A binder for this site has to cover a hydrophobic helical surface bordered by glutamates, lysine and arginine, without burying any charge unpaired. The target was a MarR family transcriptional regulator from Martelella, possibly a single domain of it, and the binder was an antibody Fv. All structures and binding effects described here were computed, not measured.

Target sequence: MSAAAVTLFDKPAVAAPRSALTAAQREALRHVHTYRRHRNTLTGGWYLGPKFFKRATIAALVREGLVRREKNTIAGKDYRLELTMAGIMALEKLEKPDAR

Starting design: VH: DVQLQESGPSLVKPSQTLSLTCSVTGDSIKNRLWSWIRKFPGNRLEYMGYVLFKGLHGYNPSLKSRISITRDTSKNQYYLDLNSVTTEDTATYYCANILLFYWGQGTLVTVSA VL: DIVLTQSPATLSVTPGNSVSLSCRASQSVGQFLHWYQQKSHESPRLLIKFGSTRHSGIPSRFSGSGSGTDFTLSINSVETEDFGMYFCQQAERVITTFGGGTKLEIK

Numbering is sequential along each chain, with binder residues labelled VH or VL. The target's helices presented L8, H33, M85, I88, M89 and L91. Its E92, E95 and K96 formed one charged edge, while its strand residues R68, E70 and E82 formed another. Each candidate was made from the working design, the best so far, and compared with it.

## Candidate 1: VH 50 and VL 93

The mutations were VH Y50->R / VL R93->A. The tyrosine had packed against target H33 and hydrogen-bonded to it, while the arginine lay against target R68 and formed a salt bridge with E70.

This candidate was much less likely to bind, by the model, and was dropped. It had no reliable pose. Giving up polar partners in two places may have been too costly, though the two effects could not be separated.

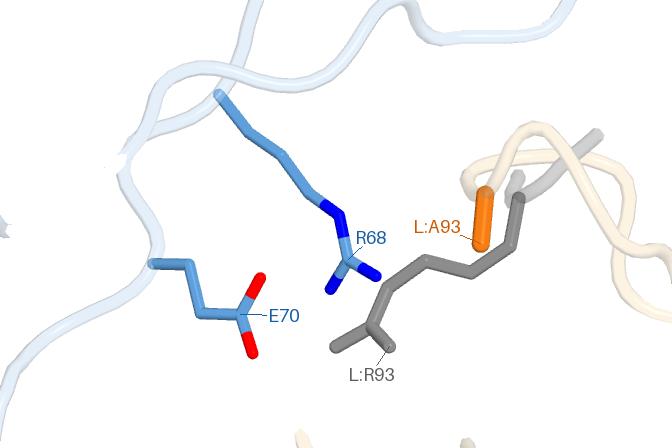
VL R93->A near target R68 and E70, with the old side chain gray, the new one orange and target residues blue. Only one of the repeated predictions is pictured each time, with dashes for its possible hydrogen bonds; the text goes by what most predictions agree on, which may be fewer bonds.

## Candidate 2: VH CDRs 1 and 2

Four mutations came together: VH K30->S / R32->G / L52->G / F53->S. VH K30 had made no steady contact, and VH R32 sat near the like charge of target K96. VH L52 packed on target E92, and VH F53 on L91 and E95.

The set was predicted to be beneficial and became the working design. The pose shifted, and VH S53 hydrogen-bonded to target E92, including through the backbone, while packing on E95 and K96. The other new residues only grazed E92. VH N31 gained a hydrogen bond to target K96, and VH L33 traded its backbone bond to E92 for packing. Less bulk and less repulsion probably let the loops settle against this charged edge.

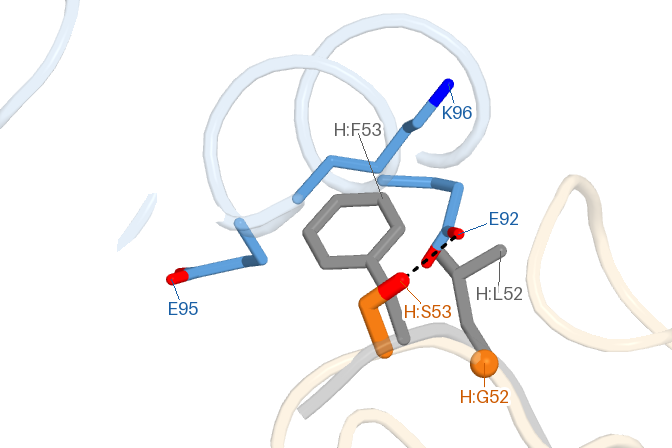
VH F53->S / L52->G near target E92, E95 and K96, with the old binder laid onto the new pose.

## Candidate 3: Two glycines and two phenylalanines

In VH G32->P / G52->K with VL F32->M / F50->Q, both glycines had been just brushing target E92. VL F32 packed on target L8, whereas VL F50 no longer had a steady partner.

Binding was predicted to be far weaker, and the working design stayed. No dependable complex emerged. Proline may have strained its loop, or lysine crowded the helix, among other possibilities.

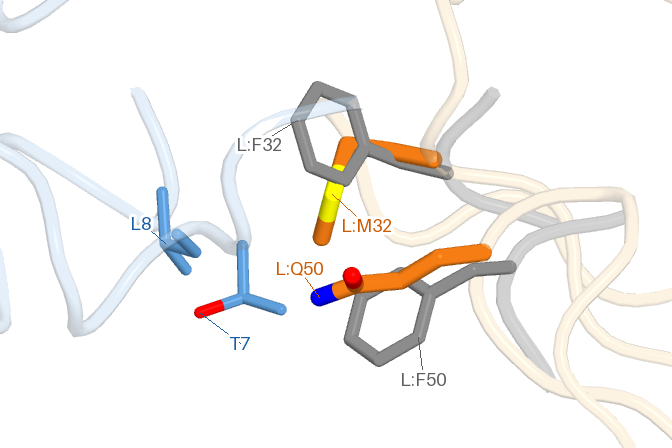
VL F50->Q / F32->M beside target T7 and L8.

## Candidate 4: VH 52

VH G52->L restored the original leucine where glycine had scarcely reached target E92.

The reversal was predicted to be harmful and was not kept. Leucine packed on target I88 and E92, but VH L33 lost its contact with E92, VH S53 with E95, and VH L56 with I88. A side chain here apparently displaced its neighbours, so an added contact need not improve the whole interface.

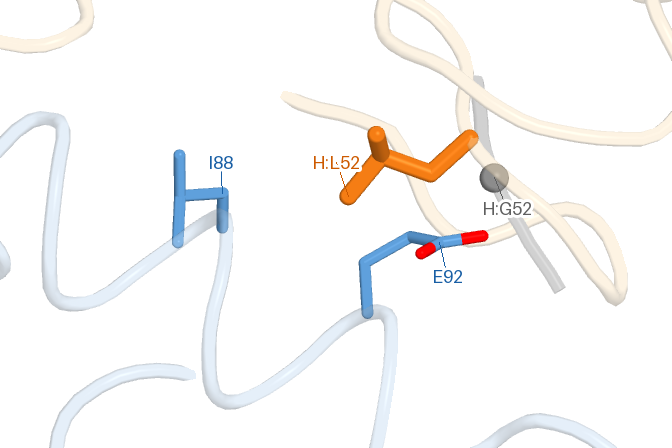
VH G52->L next to target I88 and E92.

## Candidate 5: Two tryptophans

VH L33->W / VL Q31->W replaced a leucine resting on target I88 and E92 and a glutamine without a regular partner.

By the model, binding became much less likely, so both were discarded. The Fv could not be placed with confidence. An indole may have been too large for the space that leucine filled against the helix, although the VL mutation could also have contributed.

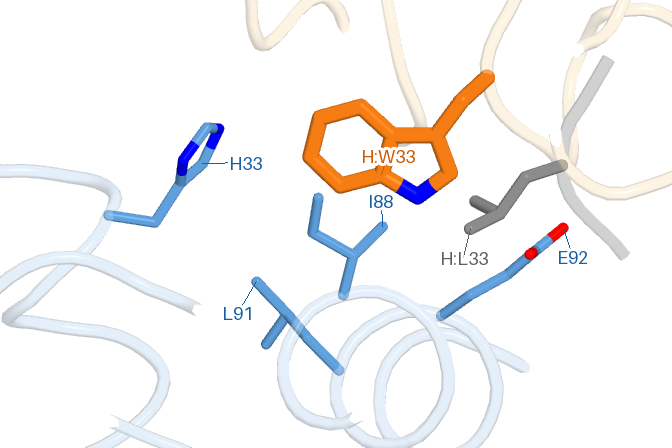
VH L33->W among target H33, I88, L91 and E92.

## Candidate 6: Polar positions in both chains

This candidate carried VH S30->D / H57->S and VL Q27->F / R93->K. VH S30 had grazed target E92, and VH H57 made a backbone hydrogen bond to H33. VL Q27 hydrogen-bonded to target R68, and VL R93 paired with E70.

It was predicted to bind more weakly and was set aside. In a shifted pose, the first three new residues had no steady contacts. VL K93 stayed against target R68 without the E70 salt bridge, and VH N31 lost its hydrogen bond to K96. These polar losses together plausibly explained the decline.

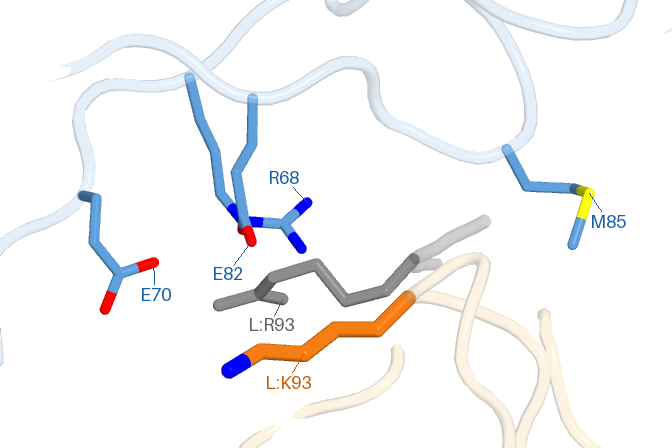
VL R93->K near target R68, E70, E82 and M85.

## Candidate 7: VH 33, 52 and 53 with VL 93

Next came VH L33->D / G52->S / S53->E with VL R93->L. All three VH residues had touched target E92, with the leucine also covering I88, and the arginine bridged to E70.

The combination was predicted to be strongly deleterious and was rejected. It gave no trustworthy pose. Two new carboxylates near target E92 would be expected to repel it, while leucine could not replace the salt bridge.

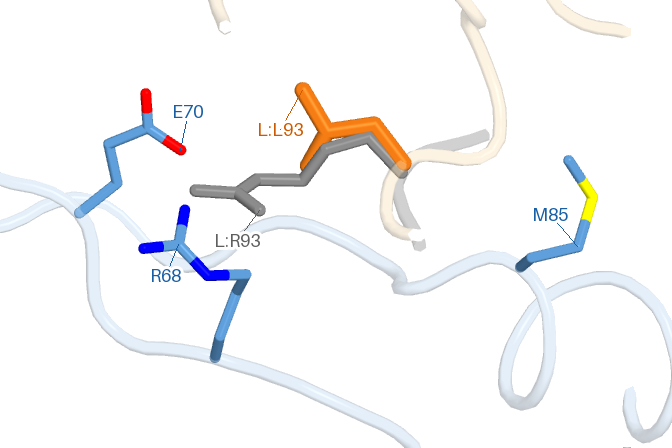
VL R93->L near target R68, E70 and M85, with the variant laid onto the earlier design's pose.

## Candidate 8: VH 52 and 56

VH G52->L / L56->M changed the glycine beside target E92 and a leucine that spanned H33, I88, L91 and E92.

Weaker binding was predicted, leaving the working design in place. VH L52 again packed on target I88 and E92, and VH L33 again lost E92. Methionine touched target H33, L91 and E95, but not I88 or E92. Since VH G52->L alone had been unfavorable, methionine's own effect remained unclear.

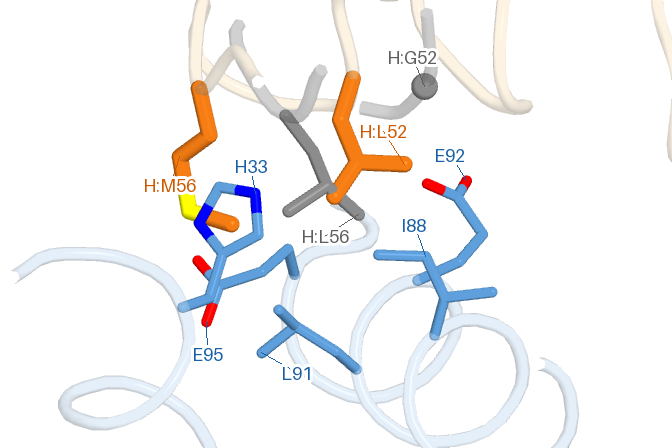
VH L56->M / G52->L against target H33, I88, L91, E92 and E95.

## Candidate 9: VH CDR2 and VL 93

The mutations were VH G52->L / S53->D / L56->F with VL R93->W. The glycine had bordered target E92 and the serine hydrogen-bonded to it. The leucine covered target H33, I88 and L91, and the arginine paired with E70.

The model made this candidate far less likely to bind, and it went no further. Its placement was uncertain. Probable burdens included an acid facing target E92, extra bulk in the loop and a missing salt bridge.

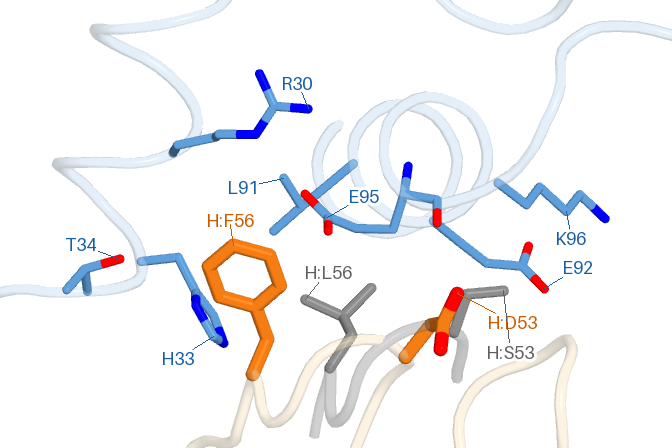
VH L56->F / S53->D near target H33, L91, E92, E95 and K96.

## Candidate 10: VH 32, 33 and 54 with VL 50

VH G32->D / L33->Y / K54->N were combined with VL F50->V. VH G32 had skimmed target E92, VH L33 packed on I88 and E92, and VH K54 on E95 and P97. VL F50 lacked a steady contact.

These mutations were predicted to be very harmful and were not retained. No convincing pose was found. Once more, an acid near target E92 and a ring at VH 33 were suspects, though neither was isolated.

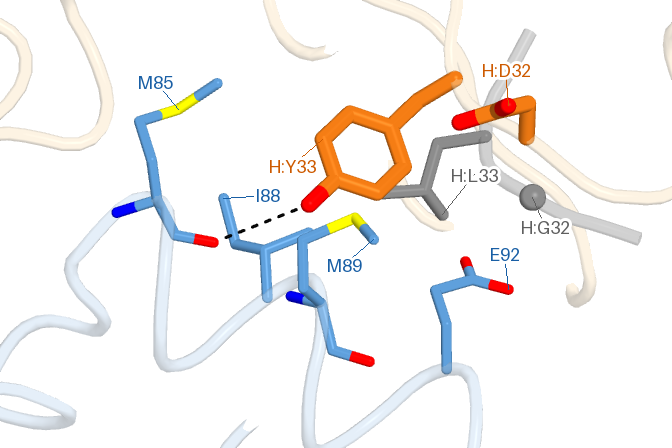
VH L33->Y / G32->D near target M85, I88, M89 and E92.

## Candidate 11: VH 30 and 56 with VL 32 and 93

Here VH S30->N / L56->T joined VL F32->N / R93->V. The serine had lightly touched target E92, and the leucine lay across H33, I88, L91 and E92. The phenylalanine packed on target L8, and the arginine met R68 and E70.

The candidate was less likely to bind, by the model, and was passed over. VH N30 had no steady partner, VH T56 only brushed target H33 and E92, and VL N32 hardly reached L8. VL V93 packed on target E82 with no salt bridge. The smaller side chains seemed to leave hydrophobic surface poorly covered.

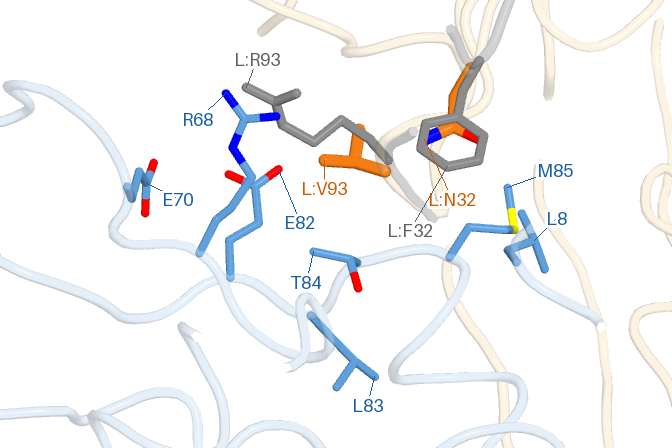
VL R93->V / F32->N near target L8, R68, E70 and E82.

## Candidate 12: Four hydrophobic positions

VH L33->R / L99->K with VL F32->L / V94->L altered four packing residues. In that order, they had touched target I88 and E92; M85 and M89; L8; and L83, T84 and I88.

Much weaker binding was predicted, and nothing was carried forward. The model found no credible arrangement. Charges on the nonpolar stripe of target M85, I88 and M89 would probably shed water without adequate compensation.

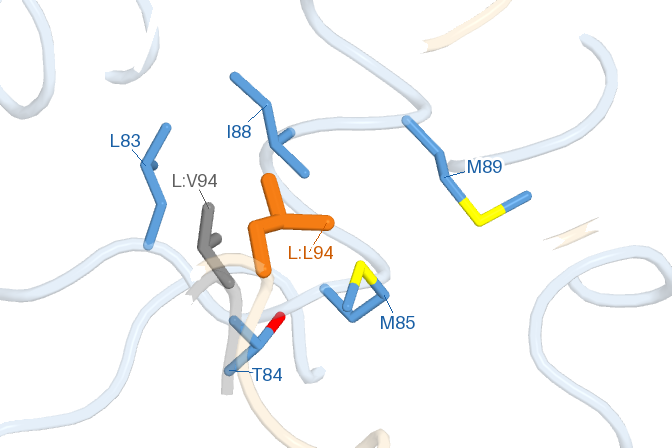
VL V94->L near target L83, T84, M85, I88 and M89, with the variant laid onto the earlier design's pose.

## Candidate 13: VH 33 and 52

VH L33->R / G52->S replaced the leucine on target I88 and E92 and the glycine at the edge of E92.

The pair was predicted to be highly deleterious and was abandoned. No pose was well supported. Arginine might in principle pair with target E92, but covering I88 and leaving room at VH 52 may have mattered more.

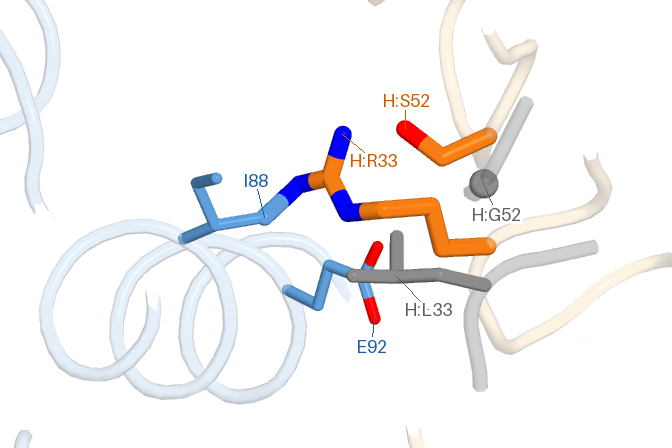
VH L33->R / G52->S beside target I88 and E92.

## Candidate 14: VL 93

VL R93->K was now made alone. The arginine had bridged to target E70 while packing against the like-charged R68.

The exchange was predicted to be neutral, and arginine stayed. Lysine packed on target R68 and formed salt bridges with both E70 and E82. Either cation apparently served, which suggested that the decline in candidate 6 involved its other mutations.

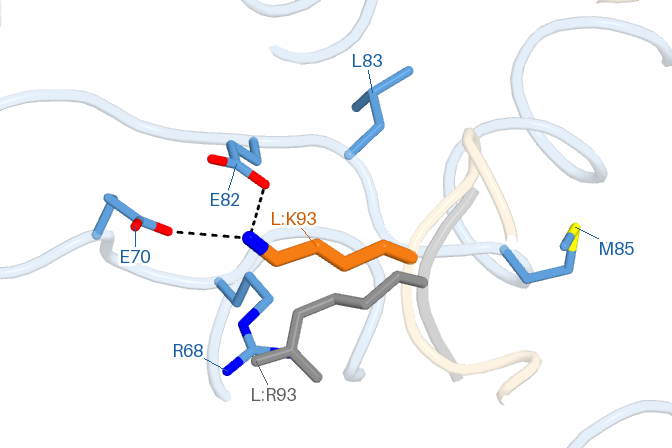
VL R93->K among target R68, E70, E82, L83 and M85.

## Candidate 15: VL 94

VL V94->P changed a CDR3 residue that packed on target L83, T84 and I88.

The proline variant was predicted to bind more tightly and became the working design. It kept those contacts and added target M85, although VH Y50 lost its hydrogen bond to H33. The compact ring probably fitted the start of the helix well, and it may also have stiffened the loop.

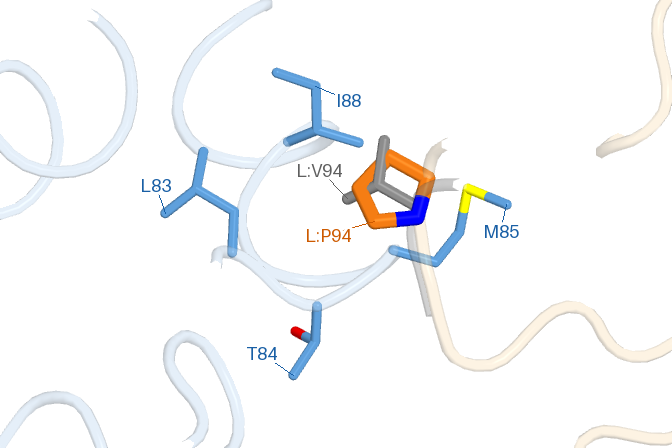
VL V94->P against target L83, T84, M85 and I88.

## Candidate 16: VH 56 and 57

In VH L56->F / H57->N, the leucine had packed on target H33, I88, L91 and E92, and the histidine made a backbone hydrogen bond to H33.

This pair was predicted to be severely harmful and was dropped. Phenylalanine retained target H33, L91 and E92 and reached E95, but lost I88. Asparagine made no steady contact, and VH L33 lost target E92, while VH S30 gained a backbone bond to K96. The ring may have displaced the loop, but the contacts did not fully explain so large an effect.

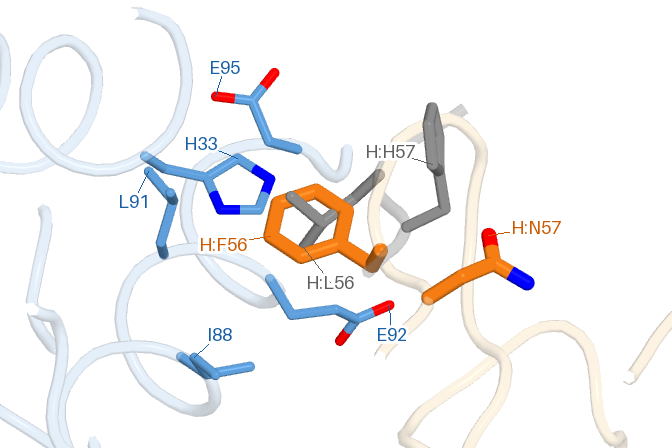
VH L56->F / H57->N near target H33, I88, L91, E92 and E95.

## Candidate 17: An acid at VH 52

VH G52->D put aspartate where glycine had made only glancing contact with target E92.

That one mutation made binding far less likely, by the model, so glycine remained. No reliable pose survived. Aspartate presumably added charge repulsion from target E92 to the crowding inferred for leucine.

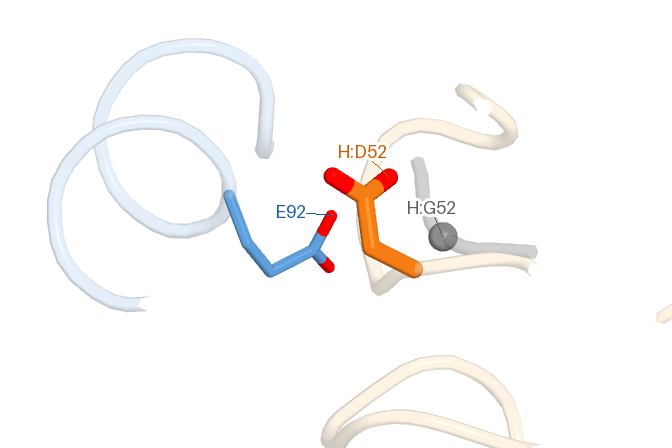
VH G52->D beside target E92, with the variant laid onto the earlier design's pose.

## Candidate 18: Two VL glycines

VL G30->Y / G51->A replaced glycines in CDRs 1 and 2, neither of which had steadily touched the target.

Together they were predicted to be helpful, and both were kept. Tyrosine packed on target R68, while alanine made no steady contact. An aromatic ring suits arginine's flat, charged group, but an indirect contribution from alanine could not be excluded.

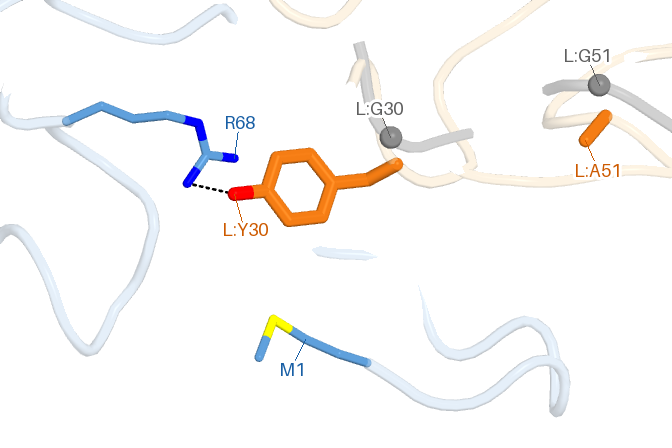
VL G30->Y / G51->A, with target M1 and R68.

## What the target wanted

Candidate 18 was the best design overall, carrying VH K30->S / R32->G / L52->G / F53->S and VL G30->Y / G51->A / V94->P. It was predicted to bind far more tightly than the starting design, with moderate confidence in its interface.

Final design: VH: DVQLQESGPSLVKPSQTLSLTCSVTGDSISNGLWSWIRKFPGNRLEYMGYVGSKGLHGYNPSLKSRISITRDTSKNQYYLDLNSVTTEDTATYYCANILLFYWGQGTLVTVSA VL: DIVLTQSPATLSVTPGNSVSLSCRASQSVYQFLHWYQQKSHESPRLLIKFASTRHSGIPSRFSGSGSGTDFTLSINSVETEDFGMYFCQQAERPITTFGGGTKLEIK

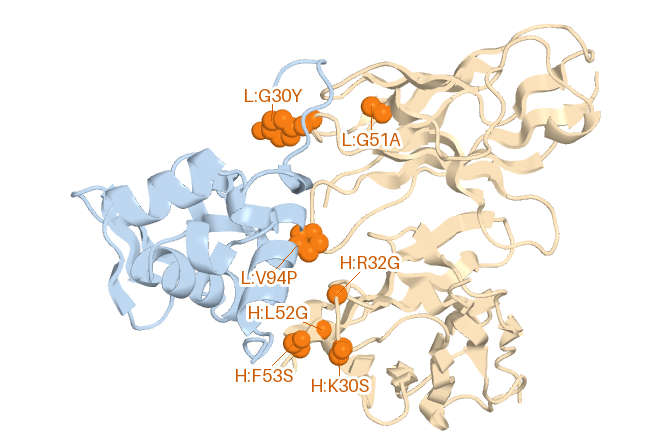
The whole final complex, with the target pale blue, the binder pale orange and side chains that differ from the start as orange spheres.

The predictions favored compact nonpolar side chains over the central helix: VH L33 and L56 on target I88, VH L99 on M85 and M89, and VL P94 on L83, T84, M85 and I88. At the margin, VL F32 and F50 covered target T7, L8 and F9, while VH H57 made a backbone bond to H33.

Near target E92, E95 and K96, they favored small, neutral residues, with glycine at VH 52 and hydrogen bonds from VH S53 and N31. On the strand side, they favored arginine or lysine at VL 93 for target E70, with VL E92 pairing with R68 and VL Y30 packing on it.

The features to avoid were acids facing target E92, added bulk at VH 52, and charges or large rings over the hydrophobic stripe. The evidence was clearest at VH 52, VL 93 and VL 94, where single mutations were tested; elsewhere it rested on combinations and modelled contacts.